The binder, an antibody Fv, covered a patch of strands and adjoining loops on bacterial ferrous iron transport protein A, where exposed hydrophobic side chains lay among polar and charged ones. All structures here were modelled, so every effect on binding is a prediction rather than a measurement.

Target sequence: MPETKILKLSEMKTNEKARIKSYSAKGLLKQKLYNMGFIPGSEILMVRTAPLMDPIEVMVQNYFVTIRRTEAKIIEVELI

Starting design, numbered sequentially along each chain: VH: QVQLQESGPGLVKPSETLSLTCTVSGFSISNNEWHWVRQAPGKGLEWLGVISGSGDTFYNTPFTSRLTISVDTSKNQFSLKLSSVTAADTAVYYCARFKFGYFDHWGQGTLVTVSS VL: EIVLTQSPDFQSVTPKEKVTITCRASQSVGIMLHWYQQKPDQSPKLLIKHASMLVSGIPSRFSGSGSGTDFTLTINSLEAEDAATYYCQQSSDSSITFGQGTKLEIK

Predicted structure:
């Protein structure tokens, strides 16, 4: 049974899957990330992260991208 | 195109420090993860550790007391030092670039023999 | 530590045959499992990434499958140049591990 957990994308561990729920802030950064495919309802797979590494590597909408931790901090996700 | 090349002494005496440098060309070392992997003669691949372009490291558990990986961004190089070597450290040493979970570029490898 | 166990350790094969190599992880790695080919005196070469994604430039006779703990590399219609040692590698956690290798030789 999956445990539901709300966290920032930047807090995900390698090999965790999540669904985008919302953004913690508004503005042009949100629009940029939205256009990159980070939209509510999309699944994300954390491909590679470590506590101090930047950028982090994820899979979203079946393609692999890098994202800065400062960008990932505004994306709220639910673990699945 | 990204290229990696290992360099350093091919012979090291027991109890001394093995020291290697990987020179990266065609890509900035400030990005991605940079790893060391070794292979003893006739044996499999063994992961040693990683350094990021910002200098953060993570070492495979058996090597935490003996291994140091460092980066020199001005020279686009990263390095390995393995202290207190024994014959068991004889291997081909590879440097490699890591992204999205896999090694997409490898150096040609350099054999280091530990012998008195 | 996540241990990867390959099977078989060694296989002598005839050209044109289908070859199957397995990799079993001691705990789930999701799709974070990758395959490499290594010929004598050469560096490893990436074949398959994320369990099943064929790398550009690799012949289509190579394929990968599986998720979780059980993974398979398949060579459909073996060619003489495929004689090599094959390794799986996981990236599910911060530590990287490789399987012990599977050596293929031509009969």
């Amino acid at each position: 049974m999956p445990e539901t957990k709300i966290l920032k994308l930047s807090e995900m561990k390698t090999n965790e899957k999540a669904r985008i729920k919302s953004y913690s802030a508004k503005g042009l950064l949100k629009q940029k990330l939205y256009n990159m495919g980070f939209i509510p309802g999309s699944e994300i797979l954390m491909v590679r992260t470590a506590p101090l590494m930047d950028p982090i590597e994820v899979m979203v909408q079946n393609y692999f991208v890098t994202i800065r931790r400062t960008e990932a901090k505004i994306i709220e996700v639910e673990l699945i | 195109q990204v290229q990696l090349q290992e360099s350093g002494p091919g012979l090291v005496k027991p109890s001394e420090t093995l020291s290697l440098t990987c020179t990266v060309s065609g890509f900035s070392i400030s990005n991605n993860e940079w790893h060391w992997v070794r292979q003893a003669p006739g044996k499999g691949l063994e992961w040693l550790g990683v350094i990021s372009g910002s200098g953060d490291t993570f070492y495979n558990t058996p090597f935490t007391s003996r291994l140091t990986i460092s980066v020199d961004t001005s020279k686009n190089q990263f390095s390995l030092k393995l202290s207190s070597v024994t014959a068991a450290d004889t291997a081909v040493y590879y440097c490699a670039r890591f992204k999205f979970g896999y090694f997409d570029h490898w150096g040609q490898g350099t054999l280091v023999t530990v012998s008195s | 530590e996540i241990v990867l166990t390959q099977s078989p350790d060694f296989q002598s094969v005839t050209p044109k045959e289908k070859v199957t190599i397995t990799c079993r992880a001691s705990q789930s790695v999701g799709i974070m499992l990758h395959w490499y080919q290594q010929k004598p005196d050469q560096s490893p070469k990436l074949l398959i990434k994320h369990a099943s994604m064929l790398v550009s430039g690799i012949p289509s006779r190579f394929s990968g499958s599986g998720s979780g703990t059980d993974f398979t590399l398949t060579i459909n219609s073996l060619e003489a140049e495929d004689a090599a040692t094959y390794y799986c590698q996981q990236s599910s956690d911060s530590s990287i591990t490789f399987g012990q290798g599977t050596k293929l030789e031509i009969k």

At the outset, heavy-chain Glu33 formed a salt bridge with target Arg48, against which heavy-chain Phe98 also rested. Heavy-chain Phe100 made a backbone hydrogen bond to target Glu57 and lay across Phe64, Val65 and Thr66. The light chain covered target Asn15, Leu45, Val47 and Phe64.

The first variant combined heavy-chain D56V with light-chain M32L, and the modelled interface improved. In CDR-H2, aspartate had only grazed target Leu52, whereas valine packed against Leu52 and Met53, plausibly a better match for that nonpolar loop. Light-chain Leu32 kept contact with target Asn15 and Val47 but lost Leu45. Light-chain Ser94 gained a backbone hydrogen bond to target Arg48, while light-chain Val29 lost its own to Asn15. Both substitutions were carried forward.

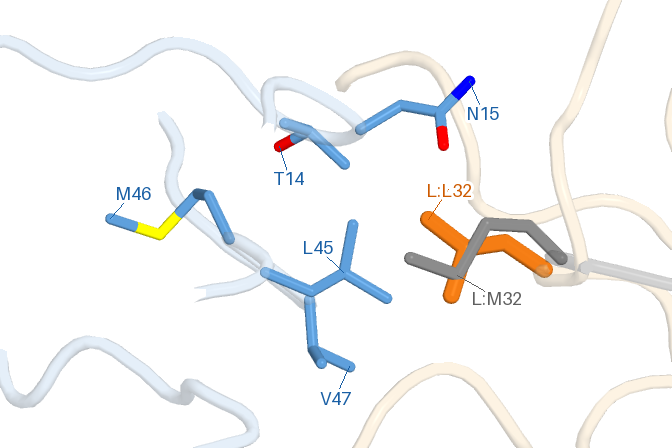
Light-chain M32L, with the old side chain gray, the new one orange, and target residues including Asn15, Leu45 and Val47 blue. In every panel, a dashed line is a polar contact in that particular model; the text counts only contacts that most of the models share.

With heavy-chain E33W and light-chain G30T and S92T, the modelled interface deteriorated sharply, and no reliable pose emerged. Tryptophan could not reproduce the salt bridge to target Arg48, a likely cost, although the light-chain substitutions beside target Asn15 may have contributed.

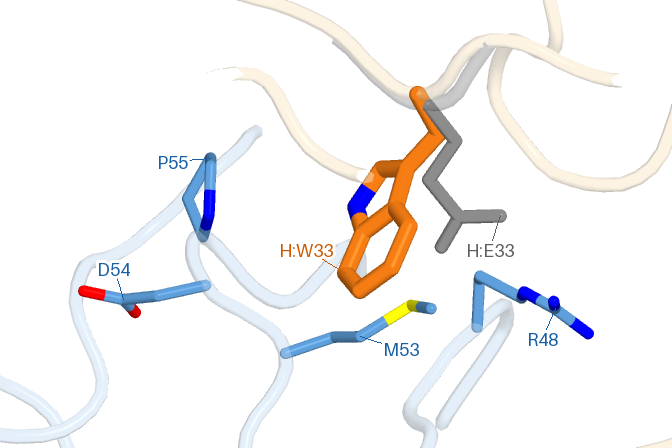
Heavy-chain E33W, overlaid on the earlier pose near target Arg48 and Met53.

Heavy-chain V56W and G101R, together with light-chain I31V, made the modelled interface much worse and left the binder's placement uncertain. Arginine may have crowded the space where glycine approached target Val47 and Glu57, but the side chains touching target Leu52, Met53 and Leu45 had changed too.

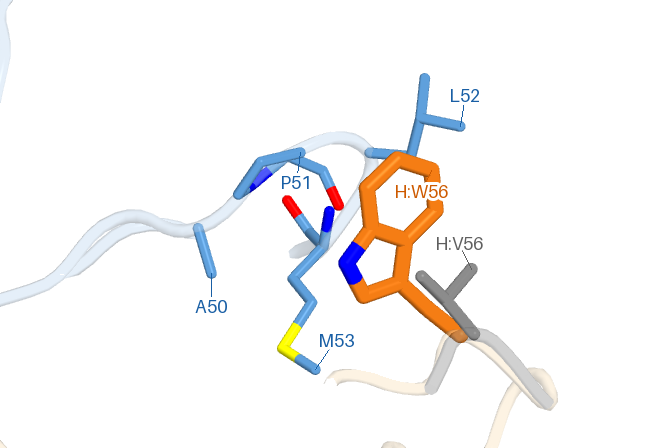
Heavy-chain V56W, superimposed on the earlier pose beside target Leu52 and Met53.

Pairing heavy-chain F100W with light-chain G30I brought a large deterioration in the modelled interface, with no dependable pose. Phenylalanine in CDR-H3 had fitted against target Glu57 and Phe64 through Thr66, where a larger ring may not have had room. Replacing the glycine near target Asn15 was another possible cause.

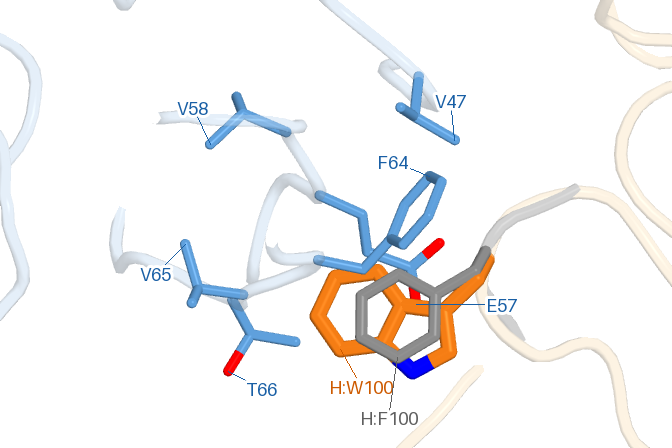
Heavy-chain F100W, laid onto the earlier pose against target Glu57, Phe64 and Thr66.

The next variant carried heavy-chain E33D and light-chain V29L and I96W. Its modelled interface deteriorated severely, and its contacts could not be assigned. Aspartate kept the charge but shortened the reach toward target Arg48, while tryptophan added bulk near the same arginine; either might have disturbed the salt bridge.

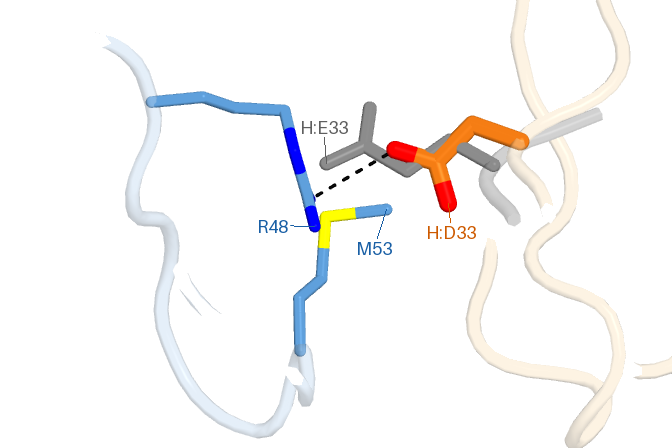
Heavy-chain E33D beside target Arg48 and Met53.

When heavy-chain F58T and G101H accompanied light-chain G30A and I31V, the modelled interface again deteriorated greatly, without a settled pose. Only light-chain Ile31, against target Leu45, had made substantial contact. The glycines may have mattered instead for their small size or backbone freedom.

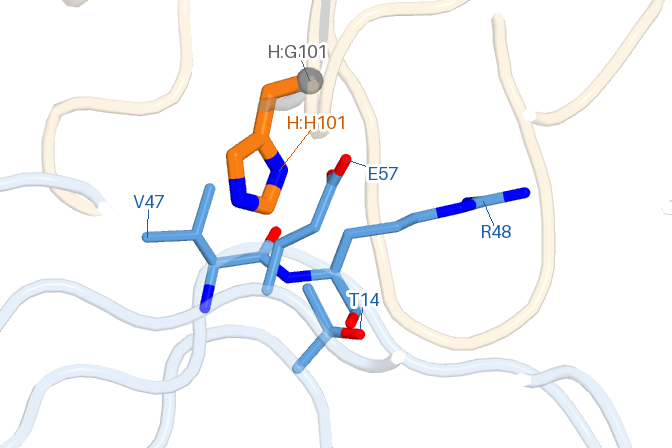
Heavy-chain G101H, overlaid on the earlier pose near target Val47 and Glu57.

Heavy-chain H35D, S52M and T57V were tried with light-chain I31W, and the modelled interface fared far worse. The heavy-chain positions had only brushed target Arg48 or Met53. Tryptophan was perhaps too large for isoleucine's place against target Leu45, but without a trustworthy pose the cause remained open.

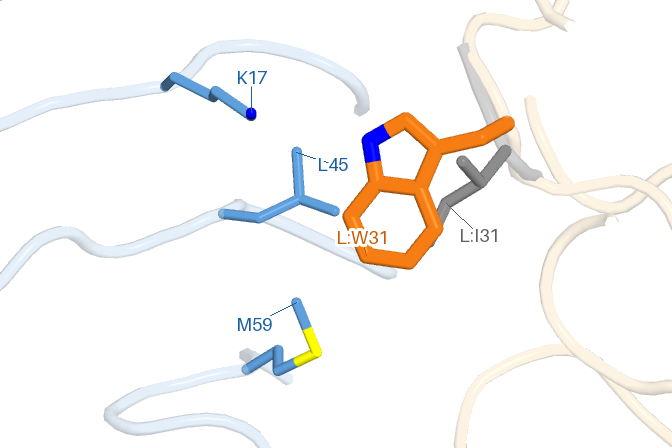
Light-chain I31W with target Lys17, Leu45 and Met59.

Combining heavy-chain G101E with light-chain H50P and S94R caused a steep deterioration in the modelled interface, leaving no clear binding arrangement. Proline replaced a histidine that had rested on target Phe64. Like charges may also have repelled, since glutamate was introduced near target Glu57 and arginine near target Arg48.

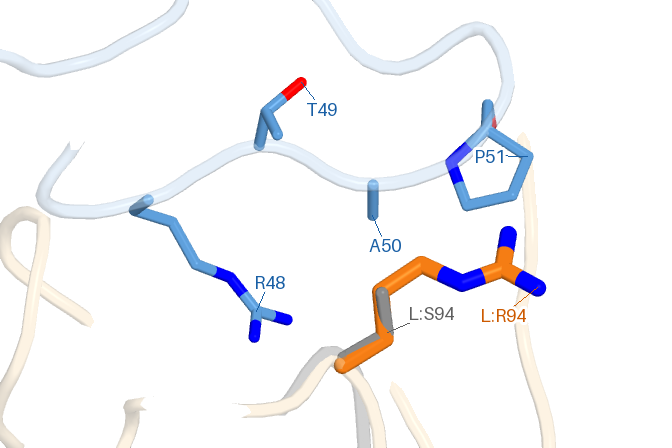
Light-chain S94R, superimposed on the earlier pose near target Arg48 through Pro51.

Under heavy-chain H35E and light-chain M53V and I96Y, the modelled interface deteriorated heavily and the pose was unresolved. Valine may have been too short to reach target Phe64 as methionine had, and the other substitutions altered the surroundings of target Arg48.

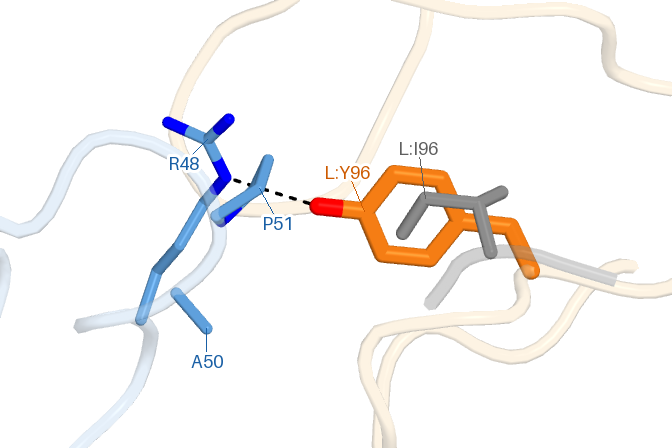
Light-chain I96Y with target Arg48, Ala50 and Pro51.

Heavy-chain F98Q and G101Y plus light-chain V29H and I96D likewise gave a much poorer modelled interface with no reliable pose. Nonpolar neighbours of target Arg48 became polar, and tyrosine took the CDR-H3 glycine's place. Lost packing and crowding were both plausible explanations.

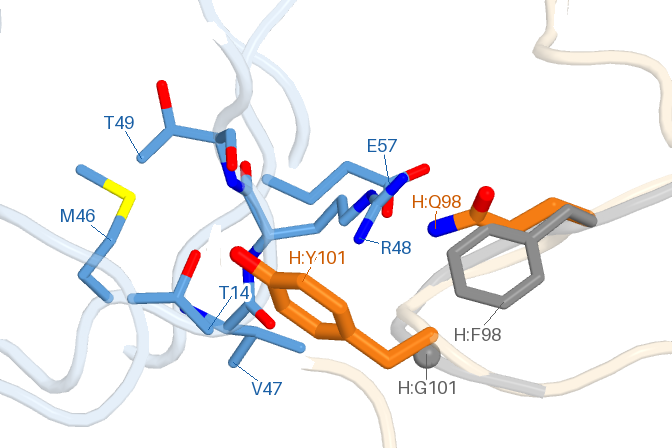
Heavy-chain G101Y and F98Q, laid onto the earlier pose near target Val47, Arg48 and Glu57.

Heavy-chain V56W returned, now with light-chain I96E, and the modelled interface deteriorated. Tryptophan lay on target Ala50 and Pro51 instead of Leu52 and Met53. Glutamate formed a new salt bridge with target Arg48, but light-chain Ser92 and Ser94 lost their hydrogen bonds to target Asn15 and Arg48. The added ion pair apparently did not offset the other changes.

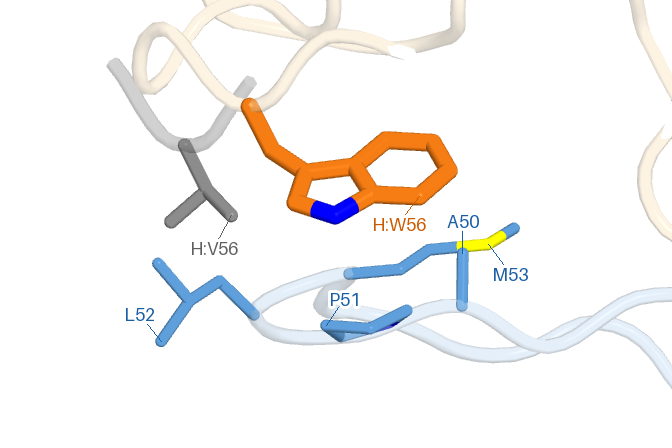
Heavy-chain V56W beside target Ala50, Pro51, Leu52 and Met53.

Heavy-chain F98L with light-chain V29I and S92A improved the modelled interface. Leucine preserved the packing against target Arg48, and isoleucine, like valine, scarcely reached target Asn15. Alanine still touched Asn15 but gave up serine's hydrogen bond, suggesting that bond was dispensable. Heavy-chain Ser52 gained contact with target Met53, though the contacts did not clearly explain the improvement. This became the best design so far.

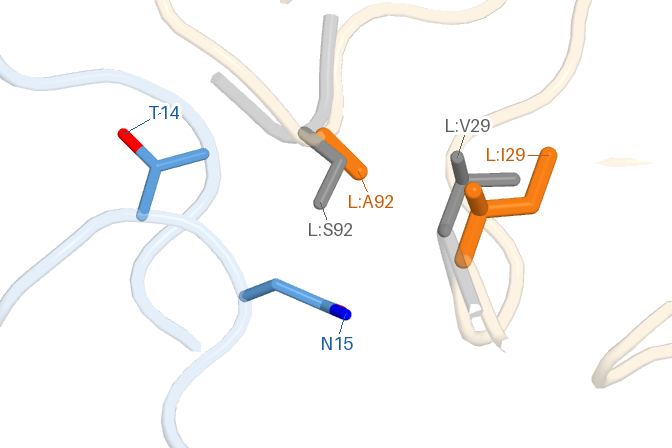
Light-chain S92A and V29I near target Thr14 and Asn15.

On that background, heavy-chain Y102A and light-chain L32F, S94D and I96L made the modelled interface deteriorate. Light-chain Phe32 reached target Leu45, but neighbouring Ile31 lost it. Light-chain Asp94 lacked serine's backbone hydrogen bond to target Arg48, a possible cost despite new packing by heavy-chain Val50 and Phe100. Heavy-chain position 102 made no steady contact before or after.

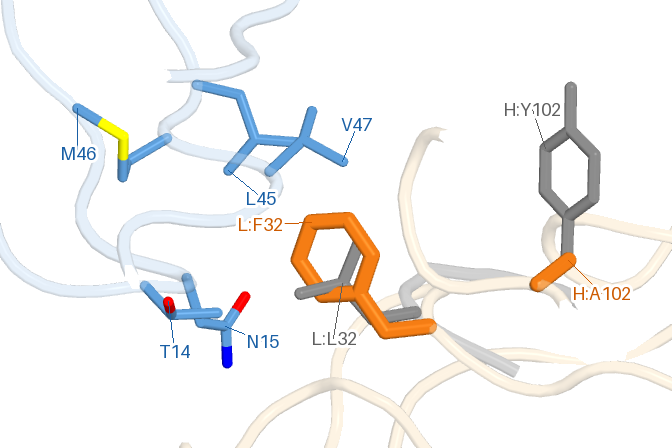
Light-chain L32F and heavy-chain Y102A, with target Asn15, Leu45 and Val47.

Another variant joined heavy-chain V50M and V56I to light-chain S28N and H50M, and the modelled interface improved. In CDR-L2, histidine had touched target Phe64, whereas methionine reached both Phe64 and Met59, probably because a flexible nonpolar chain suited that patch. Heavy-chain Ile56 stayed on target Leu52, the other new residues made only glancing contact, and heavy-chain Ser52 lost its packing against target Met53. No substitution could be credited alone, and all four were kept.

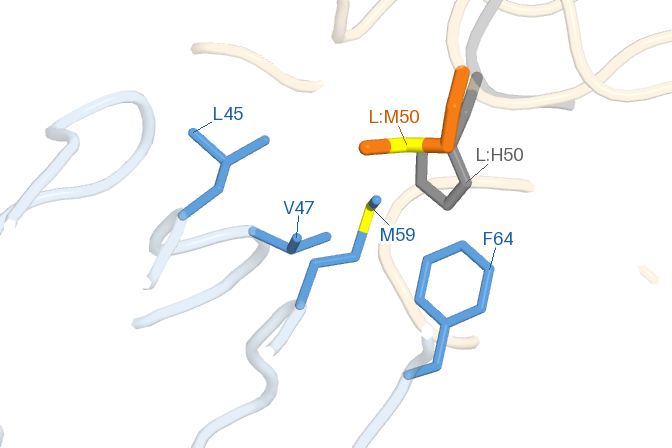
Light-chain H50M with target Leu45, Val47, Met59 and Phe64.

With heavy-chain I56A, F100R and Y102N and light-chain M50S, the modelled interface deteriorated sharply against the best design so far. Heavy-chain Arg100 retained the backbone hydrogen bond to target Glu57 but packed only against Phe64. The smaller replacements largely withdrew from target Leu52, Met59 and Phe64, the last of which heavy-chain Tyr102 had by then reached. The binder shifted, and light-chain Ser94 lost its bond to target Arg48. Reduced hydrophobic coverage was the likely cause.

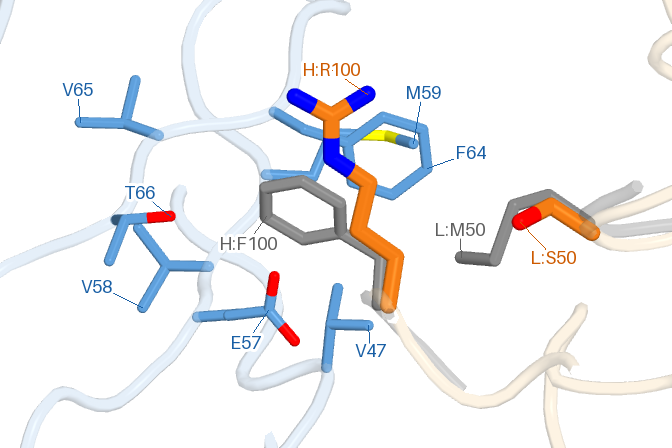
Heavy-chain F100R and light-chain M50S, with target Glu57, Met59, Phe64 and Thr66.

The best design overall carried heavy-chain V50M, D56I and F98L and light-chain S28N, V29I, M32L, H50M and S92A. Its modelled interface was greatly improved over the start, although predicted with only moderate confidence.

Final design: VH: QVQLQESGPGLVKPSETLSLTCTVSGFSISNNEWHWVRQAPGKGLEWLGMISGSGITFYNTPFTSRLTISVDTSKNQFSLKLSSVTAADTAVYYCARLKFGYFDHWGQGTLVTVSS VL: EIVLTQSPDFQSVTPKEKVTITCRASQNIGILLHWYQQKPDQSPKLLIKMASMLVSGIPSRFSGSGSGTDFTLTINSLEAEDAATYYCQQSADSSITFGQGTKLEIK

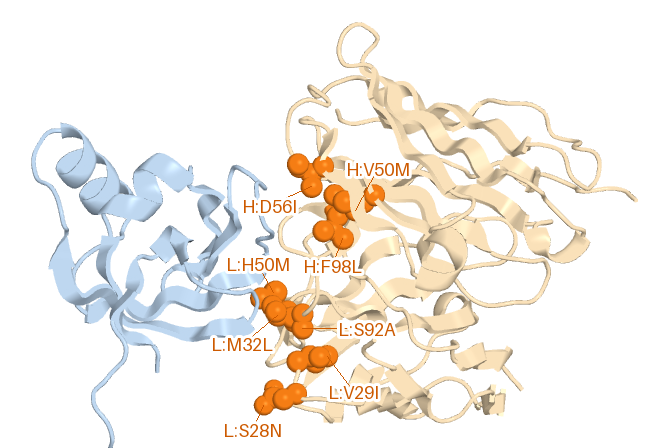
The final complex, with the target pale blue, the binder pale orange and the side chains that differ from the start as orange spheres.

The predictions favored a binder that met target Arg48 with heavy-chain Glu33, nonpolar packing from heavy-chain Leu98, and backbone hydrogen bonds from light-chain Asp93 and Ser94. Around target Phe64 they favored aromatic and flexible nonpolar side chains: heavy-chain Phe100, which also bonded to target Glu57, heavy-chain Tyr102, and light-chain Met50 and Met53. Medium-sized aliphatic residues suited heavy-chain position 56 against target Leu52, and light-chain positions 31 and 32 against target Leu45 and Val47.

Because substitutions always came in groups, the cautions remained inferences. The predictions disfavored variants that replaced heavy-chain Glu33, Phe100 or Gly101, introduced tryptophan at the interface, added acidic residues around target Arg48, or stripped away hydrophobic contact with target Phe64.